# Reading a nanobody interface on PtsN, one substitution at a time

What is the target? It is PtsN from Leptonema, a putative PTS IIA-like nitrogen-regulatory protein; the sequence shown may be one domain of it.

Target sequence: MNLKDIIPADRIFHYSESPADKYALLEDLMDRTLAGTAFVNKREKILEALLDRERSMSTGIGSGIAIPHCSTQHIEGMLASIAILNEKLPFEAVDDRPVGIVVLLLLSRNDFDRHIKTLAAIARAFNQENLRDAVAATTTADEVVALFEKLG

Where does the binder sit? The site joins a greasy helical surface (Phe112, Ile116, Leu119, Ala120, Ala123) to loops around Met57 to Ile61 and Val94, with His69 on a strand. Lys117 and Arg124 add positive charge.

What is the binder? It is a nanobody of 124 residues, and its long CDR3 makes most of the contacts. Residue numbers simply run along each chain as shown.

Starting binder sequence: QVQLQESGGGLVQAGGSLRLSCAASEHNSSIKALGWFRQAPGKEREFVAAILLRGGSTYYADSVKGRFTISRDNAKRTQYLQMSSLKPEDTAVYYCAASRFYLFPRYEEFYDYWGQGTQVTVSS

Predicted complex (target, then binder):
């Protein structure tokens, strides 16, 4: 599995200033992820599913990483994106540390089992300190894609 | 390197009870969830139960809900699966597992450490 095939350059977003809180970030990142897709017609339903999932239990997995996600009938396939935050955000993460890398996953409810291996691979990749540190130091989407090619 | 070892398997009559134990070789603060999976002959391995180490939330496959209980004892680095009202269809090799993630505790793809398995046979 190569991360560049899952998270292309046009879904890699560097935030010089972070939104007010994690929910504002999730809404903004989701909107950027949906832009140009047919799924924008169901924006409110997808947002509701995403925020409900995050409210049930934080997806901040520690070490500055969060993997917010949702399973919904309003998505076909999988849309993945990444936010790289210059200003880390509180995320209620398991280690109580702020988050600087946010990997968003919007998944079809009907195809979830087909994508579970990809989800696990993403989680494992970002559990690696060298990848996290390298990604955090980037300033452009192309730099991130290059890291995914080299390390992915 | 965490190593997991199951014990407590064996032969039991239908309607009976059995308690499986799973001991970890060492403490590992990166572990976020503990689980049990099983594989019957000729079938794919399936989820049985899981417990999240933060908050203690538990998850069960529909086929075992109300009959099986997962628990843990941190001081002994041991997790348990209490099985009651056993049925012949519960016959399988049971695997304990540990995950470095609390996401998707029902999915074996998120589990990093696995025991060798212990046989449970339920006679009719």
């Amino acid at each position: 599995m190569n991360l560049k095939d899952i998270i292309p350059a046009d879904r890699i977003f560097h935030y010089s200033e972070s939104p007010a809180d994690k929910y504002a970030l999730l809404e903004d990142l989701m909107d950027r992820t949906l832009a140009g897709t047919a799924f924008v017609n169901k924006r409110e339903k997808i947002l509701e599913a995403l925020l409900d999932r995050e409210r049930s239990m934080s997806t901040g997995i520690g070490s500055g990483i969060a993997i917010p996600h949702c399973s919904t009938q309003h998505i076909e396939g999988m849309l993945a994106s990444i936010a790289i935050l210059n200003e880390k955000l509180p995320f209620e993460a398991v280690d109580d540390r702020p988050v600087g890398i946010v990997v968003l996953l919007l998944l079809s409810r009907n195809d979830f089992d087909r994508h579970i291996k990809t989800l696990a691979a993403i989680a494992r990749a970002f559990n690696q300190e060298n990848l996290r540190d390298a990604v955090a130091a980037t300033t452009t989407a192309d730099e991130v894609v290059a890291l995914f090619e080299k390390l992915g | 390197q965490v190593q997991l070892q199951e014990s407590g398997g064996g032969l039991v009559q239908a309607g009976g009870s059995l308690r499986l134990s799973c001991a970890a070789s060492e403490h590992n603060s990166s572990i976020k969830a503990l689980g049990w999976f099983r594989q019957a002959p000729g079938k794919e391995r399936e989820f049985v139960a899981a417990i999240l180490l933060r908050g203690g939330s538990t998850y069960y496959a529909d086929s075992v809900k109300g009959r099986f209980t997962i628990s843990r004892d941190n001081a002994k680095r041991t997790q348990y699966l209490q099985m009651s009202s056993l049925k012949p269809e519960d016959t399988a090799v049971y695997y304990c597992a540990a995950s470095r993630f609390y996401l998707f505790p029902r999915y074996e793809e998120f589990y990093d450490y696995w025991g060798q398995g212990t046989q449970v046979t339920v006679s009719s």

How are outcomes known? Structures and binding outcomes alike are computed estimates from predicted interfaces; nothing here has been measured. Each round compares a variant with the parent, the best design so far.

## Round 1: p.Leu52Lys + p.Tyr59Leu + p.Tyr107Arg + p.Tyr111Glu

What happens when two CDR2 and two CDR3 residues change together? In the parent, binder Leu52 and Tyr59 only graze target Met57. Tyr107 lies against Phe112 and Ile116, and the backbone of Tyr111 hydrogen-bonds to Arg124.

Result: the variant is a poorer predicted binder, so the parent stays. The model settles on no dependable pose, so new contacts cannot be read. One likely factor is Arg107, which brings charge to a greasy patch, but the four substitutions are not separated.

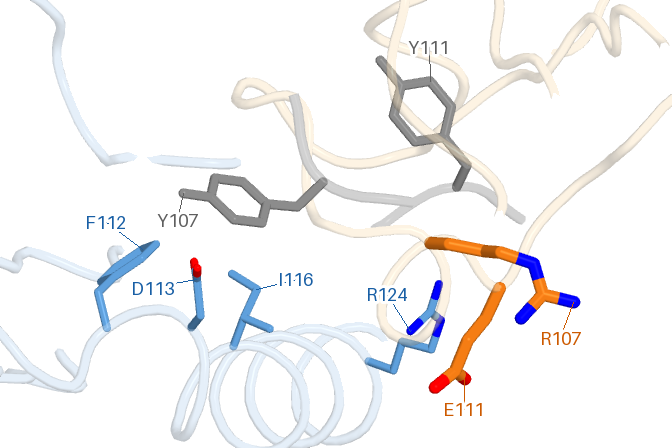
Close-up of p.Tyr107Arg and p.Tyr111Glu laid onto the earlier design's pose, with the old side chains gray, the new ones orange and target Phe112, Asp113, Ile116 and Arg124 blue. Dashes in these pictures mark polar contacts in a single prediction; the discussion ignores those that don't recur across predictions.

## Round 2: p.Pro105Tyr

Can a residue without a steady target contact still matter? Pro105, in CDR3, is such a residue, and here it becomes a large aromatic.

Result: this substitution is expected to hurt binding, and the parent is kept. The predicted pose is too uncertain to show what Tyr105 does, and the old contacts do not explain the loss.

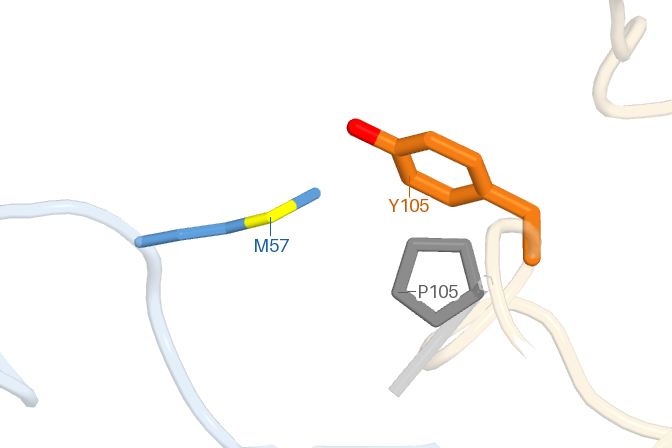
Close-up of p.Pro105Tyr near target Met57.

## Round 3: p.Tyr59Lys + p.Phe104Pro + p.Tyr107Thr + p.Tyr111Val

How much aromatic surface can the binder give up? Phe104 packs against His69, Phe112, Ile116 and Leu119, while Tyr107 covers Phe112 and Ile116. Tyr59 grazes Met57, and Tyr111 offers its backbone to Arg124.

Result: a poorer predicted binder again, with no reliable pose; the parent is unchanged. Losing two aromatic side chains from the greasy surface probably contributes, though the four effects cannot be told apart.

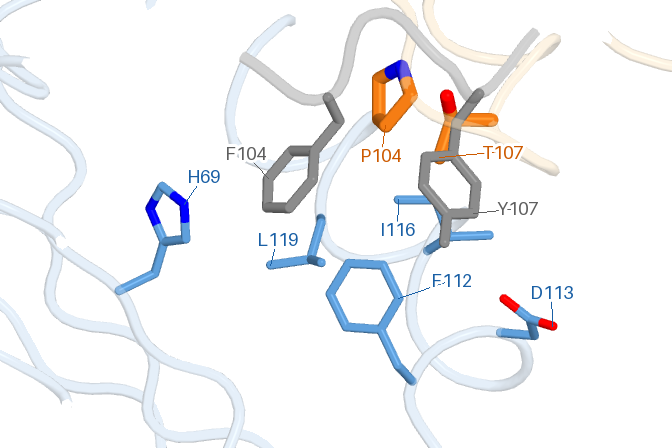
Close-up of p.Phe104Pro and p.Tyr107Thr laid onto the earlier design's pose, with target His69, Phe112, Asp113, Ile116 and Leu119.

## Round 4: p.Leu52Pro + p.Tyr59Val + p.Phe101Ile + p.Phe110Arg

What if both ends of the CDR3 contact surface change? Phe101 packs on Ile61, Ala123, Arg124 and Asn127, and Phe110 on Ile116, Leu119 and Ala120. Leu52 and Tyr59 touch Met57 lightly.

Result: binding is expected to suffer, and the parent holds its place. No trustworthy contacts emerge. Arg110 would set a charge against greasy residues, a plausible cost, but the other three substitutions may share the blame.

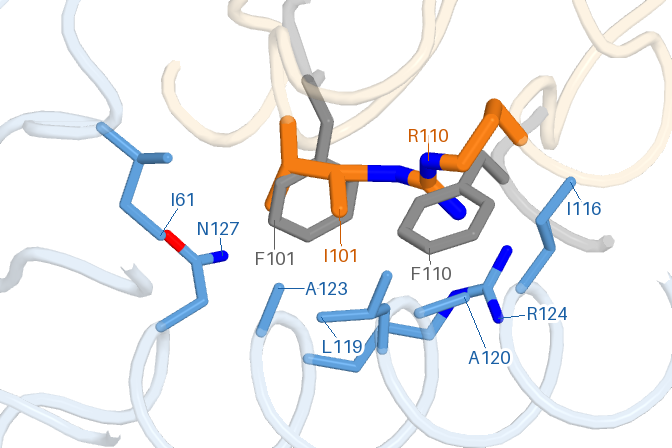
Close-up of p.Phe110Arg and p.Phe101Ile, with target Ile61, Ile116, Leu119, Ala120, Ala123, Arg124 and Asn127.

## Round 5: p.Gly55Asn

Does a polar side chain at the tip of CDR2 find a partner? Gly55 has no steady target contact, but its neighbor Arg54 hydrogen-bonds to the backbone of Val94.

Result: the variant is predicted to bind about as well as the parent, which is retained. Asn55 also finds no steady contact. Arg54's hydrogen bond moves from the backbone of Val94 to that of Glu92, apparently an even trade.

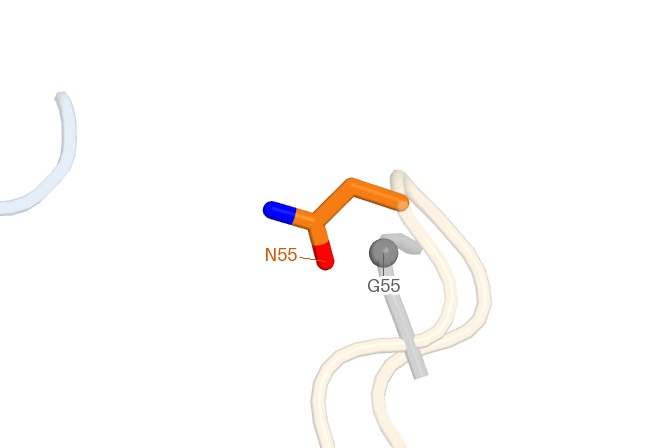
Close-up of p.Gly55Asn, with no target residue close enough to be drawn.

## Round 6: p.Tyr59Trp + p.Phe104Tyr + p.Tyr107Arg + p.Glu109Gly

What follows when two aromatics are exchanged for others while Tyr107 and Glu109 lose their side chains? Tyr59 grazes Met57; Phe104 and Tyr107 pack on the greasy helices. Glu109 lies along Ile116 and Lys117, and its backbone hydrogen-bonds to Arg124.

Result: this set makes a poorer predicted binder, and the parent stands. The pose is unreliable. Glycine removes a negative charge close to Lys117, which may hurt, as may the new charge at 107.

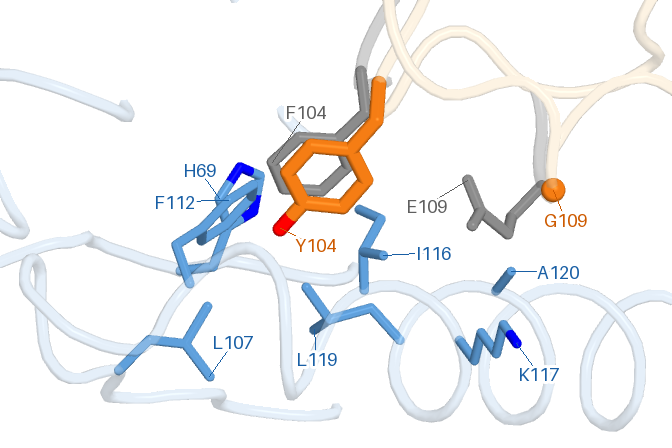
Close-up of p.Phe104Tyr and p.Glu109Gly laid onto the earlier design's pose, with target His69, Leu107, Phe112, Ile116, Lys117, Leu119 and Ala120.

## Round 7: p.Leu103Pro + p.Phe110Gln

Can two greasy contacts be replaced at once? Leu103 packs on Ile61 and Ile67, and Phe110 on Ile116, Leu119 and Ala120.

Result: the pair is expected to hurt binding, so neither is carried forward. No confident arrangement is predicted. Polar Gln110 is likely a poor match for greasy neighbors, but the share owed to Pro103 is unknown.

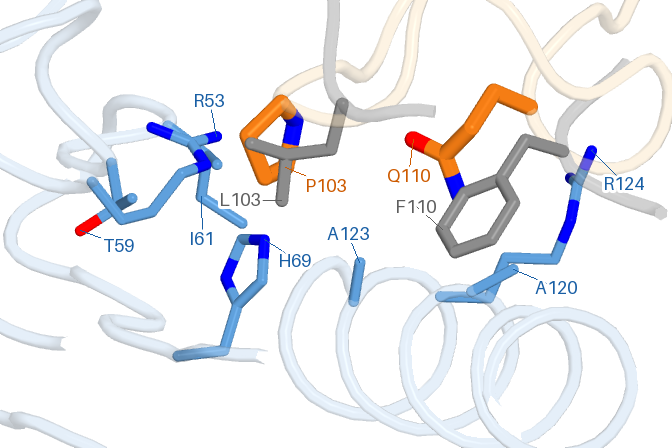
Close-up of p.Phe110Gln and p.Leu103Pro, with target Arg53, Thr59, Ile61, His69, Ala120, Ala123 and Arg124.

## Round 8: p.Leu52Val + p.Tyr102Leu + p.Leu103Tyr + p.Phe104Gln

What does reshuffling the middle of CDR3 do? Tyr102 packs on Met57, Ser58 and Val94, and its side chain hydrogen-bonds to the backbones of Ser58 and Gly60. Leu103 meets Ile61 and Ile67, Phe104 covers His69 and the helices, and Leu52 grazes Met57.

Result: a poorer predicted binder, leaving the parent as it was. The new contacts stay unresolved. Leu102 cannot make a side-chain hydrogen bond and Gln104 is polar where the surface is greasy; either could contribute.

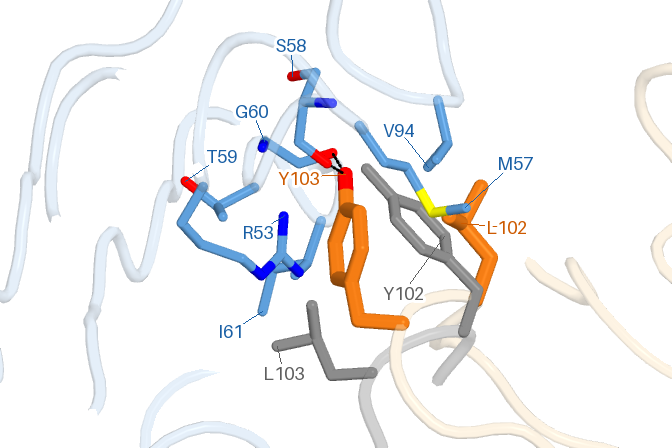
Close-up of p.Leu103Tyr and p.Tyr102Leu, with target Arg53, Met57, Ser58, Thr59, Gly60, Ile61 and Val94.

## Round 9: p.Phe104Leu

Does position 104 need a ring, or only grease? Phe104 packs on His69, Phe112, Ile116 and Leu119.

Result: little changes in predicted binding, and the parent is retained. Leu104 keeps only light contact with His69, Ile116 and Leu119. Its greasy character may make up for its smaller size.

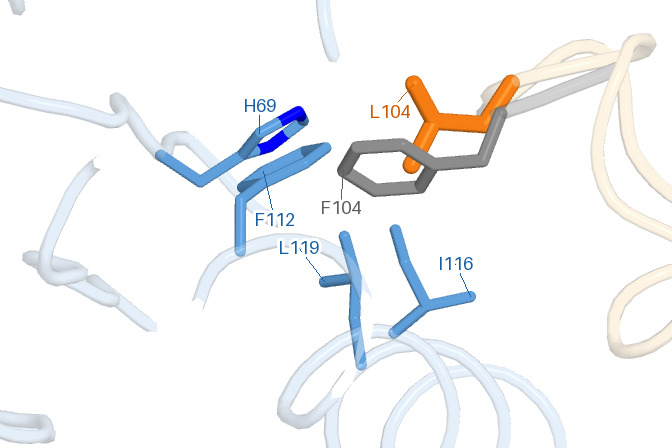
Close-up of p.Phe104Leu, with target His69, Phe112, Ile116 and Leu119.

## Round 10: p.Phe110Leu

Is the same exchange tolerated at 110? Phe110 packs on Ile116, Leu119 and Ala120.

Result: here the substitution is expected to hurt, and Phe110 remains. The pose is not dependable. Since leucine is also greasy, the loss of the larger aromatic surface is the likelier problem.

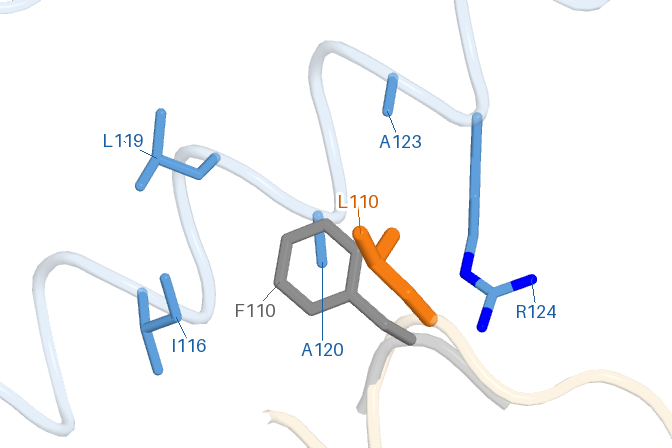
Close-up of p.Phe110Leu, with target Ile116, Leu119, Ala120, Ala123 and Arg124.

## Round 11: p.Tyr107Arg

What does arginine do at 107 on its own? Tyr107 packs on Phe112 and Ile116, with Asp113 nearby.

Result: the single substitution gives a poorer predicted binder, so Tyr107 stays. No clear pose is found. A charged side chain probably suits Phe112 and Ile116 less well than an aromatic one.

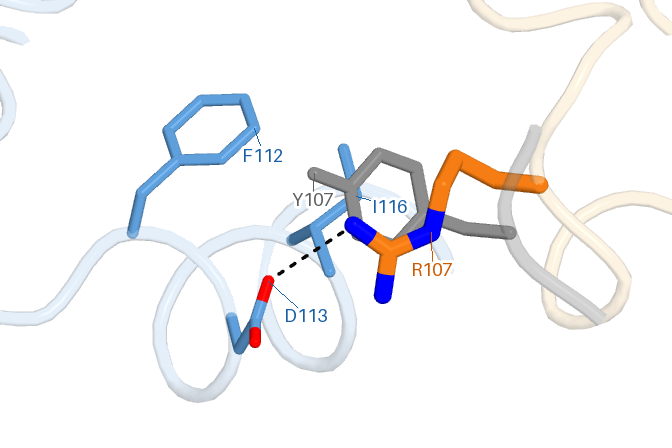
Close-up of p.Tyr107Arg, with target Phe112, Asp113 and Ile116.

## Round 12: p.Glu109Pro

Can proline stand in for Glu109? The glutamate packs on Ile116 and Lys117, and its backbone hydrogen-bonds to Arg124.

Result: binding is predicted to be worse, and the parent keeps Glu109. The new contacts are uncertain. Proline removes the negative charge beside Lys117, a likely part of the cost.

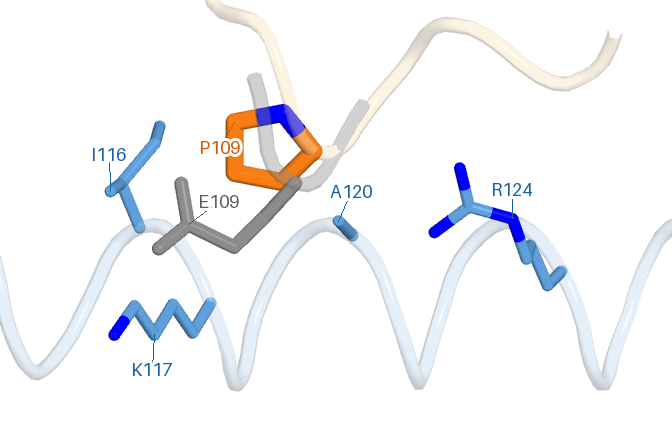
Close-up of p.Glu109Pro, with target Ile116, Lys117, Ala120 and Arg124.

## Round 13: p.Tyr102Asn

Is the large Tyr102 needed against the loops? It packs on Met57, Ser58 and Val94, and its side chain hydrogen-bonds to the backbones of Ser58 and Gly60.

Result: the variant is a far better predicted binder and becomes the new parent, carrying Asn102. The asparagine packs on Ile61 instead, and binder Lys32 now packs on Val94. Asparagine's smaller size may ease the fit, but the listed contacts do not account for so large a gain.

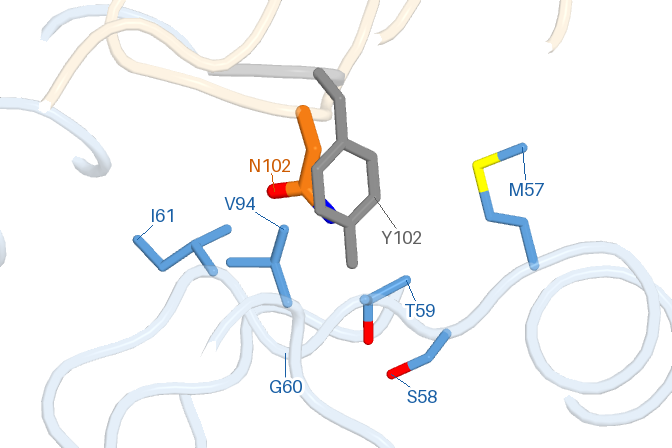
Close-up of p.Tyr102Asn, with target Met57, Ser58, Thr59, Gly60, Ile61 and Val94.

## Round 14: p.Tyr107Phe

Does the hydroxyl of Tyr107 matter? The residue still packs on Phe112 and Ile116, and phenylalanine keeps the ring while dropping that polar group.

Result: a poorer predicted binder, so Tyr107 stays in the parent. Phe107 packs on the same two residues. The hydroxyl is the only thing removed, yet the contacts do not show what it contributes.

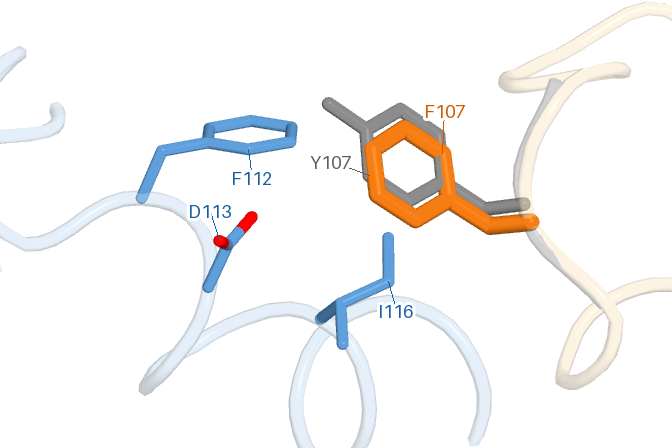
Close-up of p.Tyr107Phe, with target Phe112, Asp113 and Ile116.

## Round 15: p.Ser57Asp + p.Tyr59His + p.Phe104Tyr + p.Asp112Tyr

What if the acidic Asp112 goes while polar groups arrive elsewhere? Asp112 forms a salt bridge with Arg124. Phe104 packs on His69 and the helices; Ser57 and Tyr59 graze Met57.

Result: this is a far poorer predicted binder, and the parent is untouched. Tyr104 keeps the old packing and adds a hydrogen bond to His69, while Tyr112 packs on Arg124 and Asn127. Asp57 and His59 have no steady contact, and Leu52 loses Met57. The lost salt bridge is a reasonable suspect, though not an isolated one.

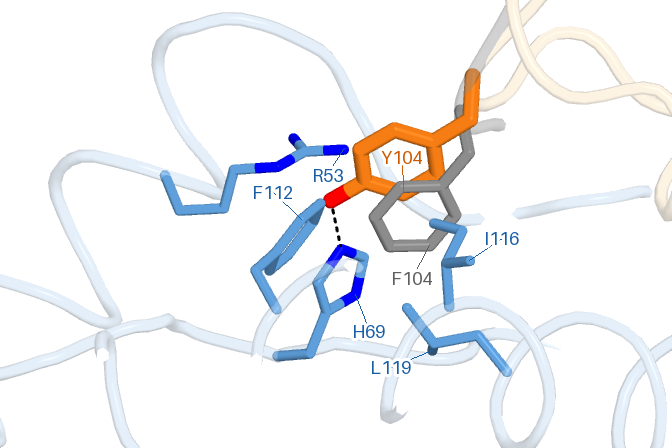
Close-up of p.Phe104Tyr, with target Arg53, His69, Phe112, Ile116 and Leu119.

## Round 16: p.Pro105Tyr + p.Arg106Glu

Does Tyr105 fare differently beside a reversed charge at 106? Neither Pro105 nor Arg106 has a steady target contact.

Result: the pair is expected to hurt binding badly, and the parent keeps both original residues. Tyr105 just reaches Met57, and Glu106 touches nothing steadily. These contacts do not explain the size of the drop.

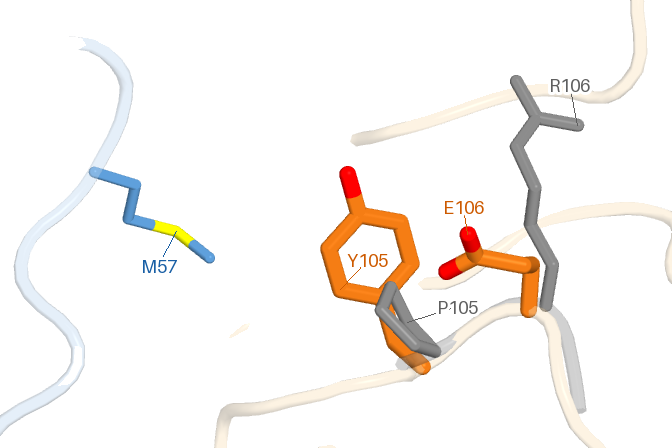
Close-up of p.Pro105Tyr and p.Arg106Glu near target Met57.

## Round 17: p.Arg54Tyr + p.Asn102His

Can aromatic side chains serve the loop side of the site? In the current parent, Arg54 packs on Val94, hydrogen-bonds to its backbone and forms a salt bridge with Asp96. Asn102 packs on Ile61.

Result: the variant is a better predicted binder, and both substitutions enter the new parent. Tyr54 keeps Val94 but gives up the polar links. His102 packs on Met57, Ile61 and Val94, and its side chain hydrogen-bonds to the backbone of Ser58. Those wider contacts may help, but the two contributions are not separated.

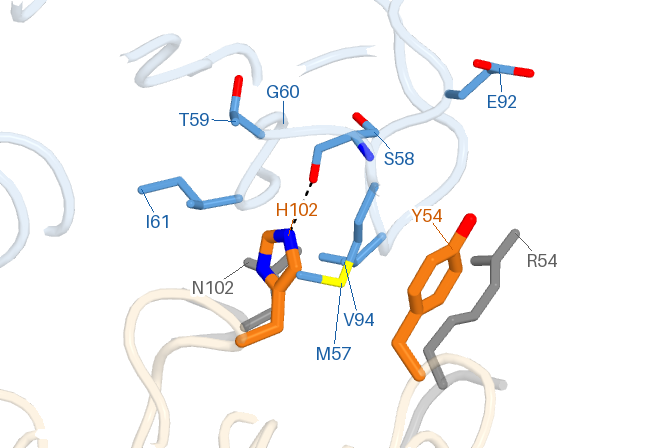
Close-up of p.Asn102His and p.Arg54Tyr, with target Met57, Ser58, Thr59, Gly60, Ile61, Glu92 and Val94.

## Round 18: p.Gly55Asn + p.Arg100Leu + p.Pro105Tyr + p.Arg106Glu

What changes when Arg100 is replaced alongside three residues that have no steady contact? Arg100 places its positive charge close to that of Arg124; Gly55, Pro105 and Arg106 touch nothing steadily.

Result: predicted binding improves, and all four substitutions are carried forward. Leu100 lightly touches Asn127, Tyr105 grazes Met57, and Asn55 and Glu106 remain without steady contact. Relief of the like-charge clash is a plausible reason, but no variant tests it alone.

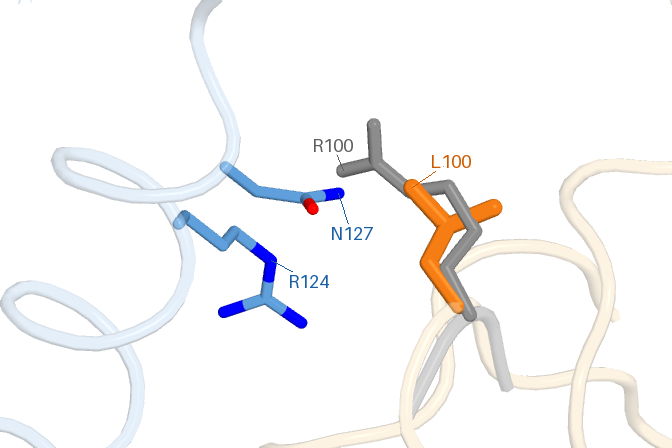
Close-up of p.Arg100Leu, with target Arg124 and Asn127.

## The final design

Which design ends up best? It is the round 18 variant, a far better predicted binder than the start. It carries p.Arg54Tyr, p.Gly55Asn, p.Arg100Leu, p.Tyr102His, p.Pro105Tyr and p.Arg106Glu.

Final binder sequence: QVQLQESGGGLVQAGGSLRLSCAASEHNSSIKALGWFRQAPGKEREFVAAILLYNGSTYYADSVKGRFTISRDNAKRTQYLQMSSLKPEDTAVYYCAASLFHLFYEYEEFYDYWGQGTQVTVSS

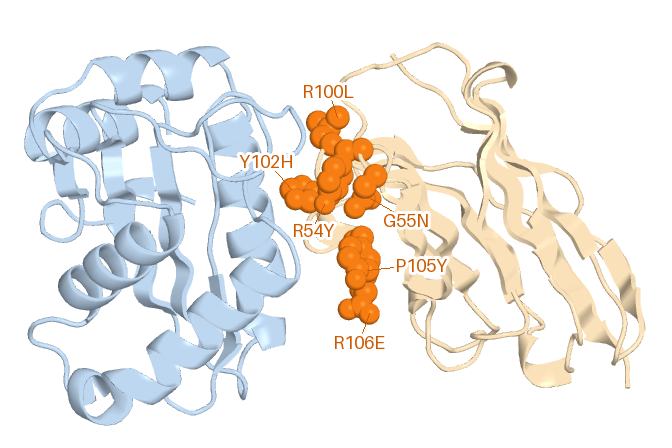
The whole final complex, target pale blue and binder pale orange, with the side chains that differ from the start as orange spheres.

## What does this target want from a binder?

The predictions favor a greasy, largely aromatic CDR3 against the helices. Phe110 is the clearest case: leucine alone is predicted to be worse, and arginine and glutamine fare poorly in mixed sets. Tyr107 should stay tyrosine, since arginine and even phenylalanine are each expected to hurt. Position 104 is more forgiving, with leucine about equal to phenylalanine. Phe101 and Leu103 also fill greasy contacts, but were changed only in company.

Around Arg124 and Lys117, the predictions favor acidic side chains. Replacing Glu109 with proline is expected to hurt, and Asp112 keeps its salt bridge with Arg124 in the final design, though its own weight is untested. Extra positive charge facing Arg124 is best avoided, a cautious lesson because Arg100 was replaced only alongside others.

Against the Met57 to Ile61 loops and Val94, position 102 matters most. Asparagine is predicted to be far better than tyrosine there, and histidine, introduced with Tyr54, comes out better still. Positions 105 and 106 depend on context: Tyr105 with Glu106 looks harmful in one parent, yet belongs to a favorable set in another. Such residues are best judged again whenever their surroundings change.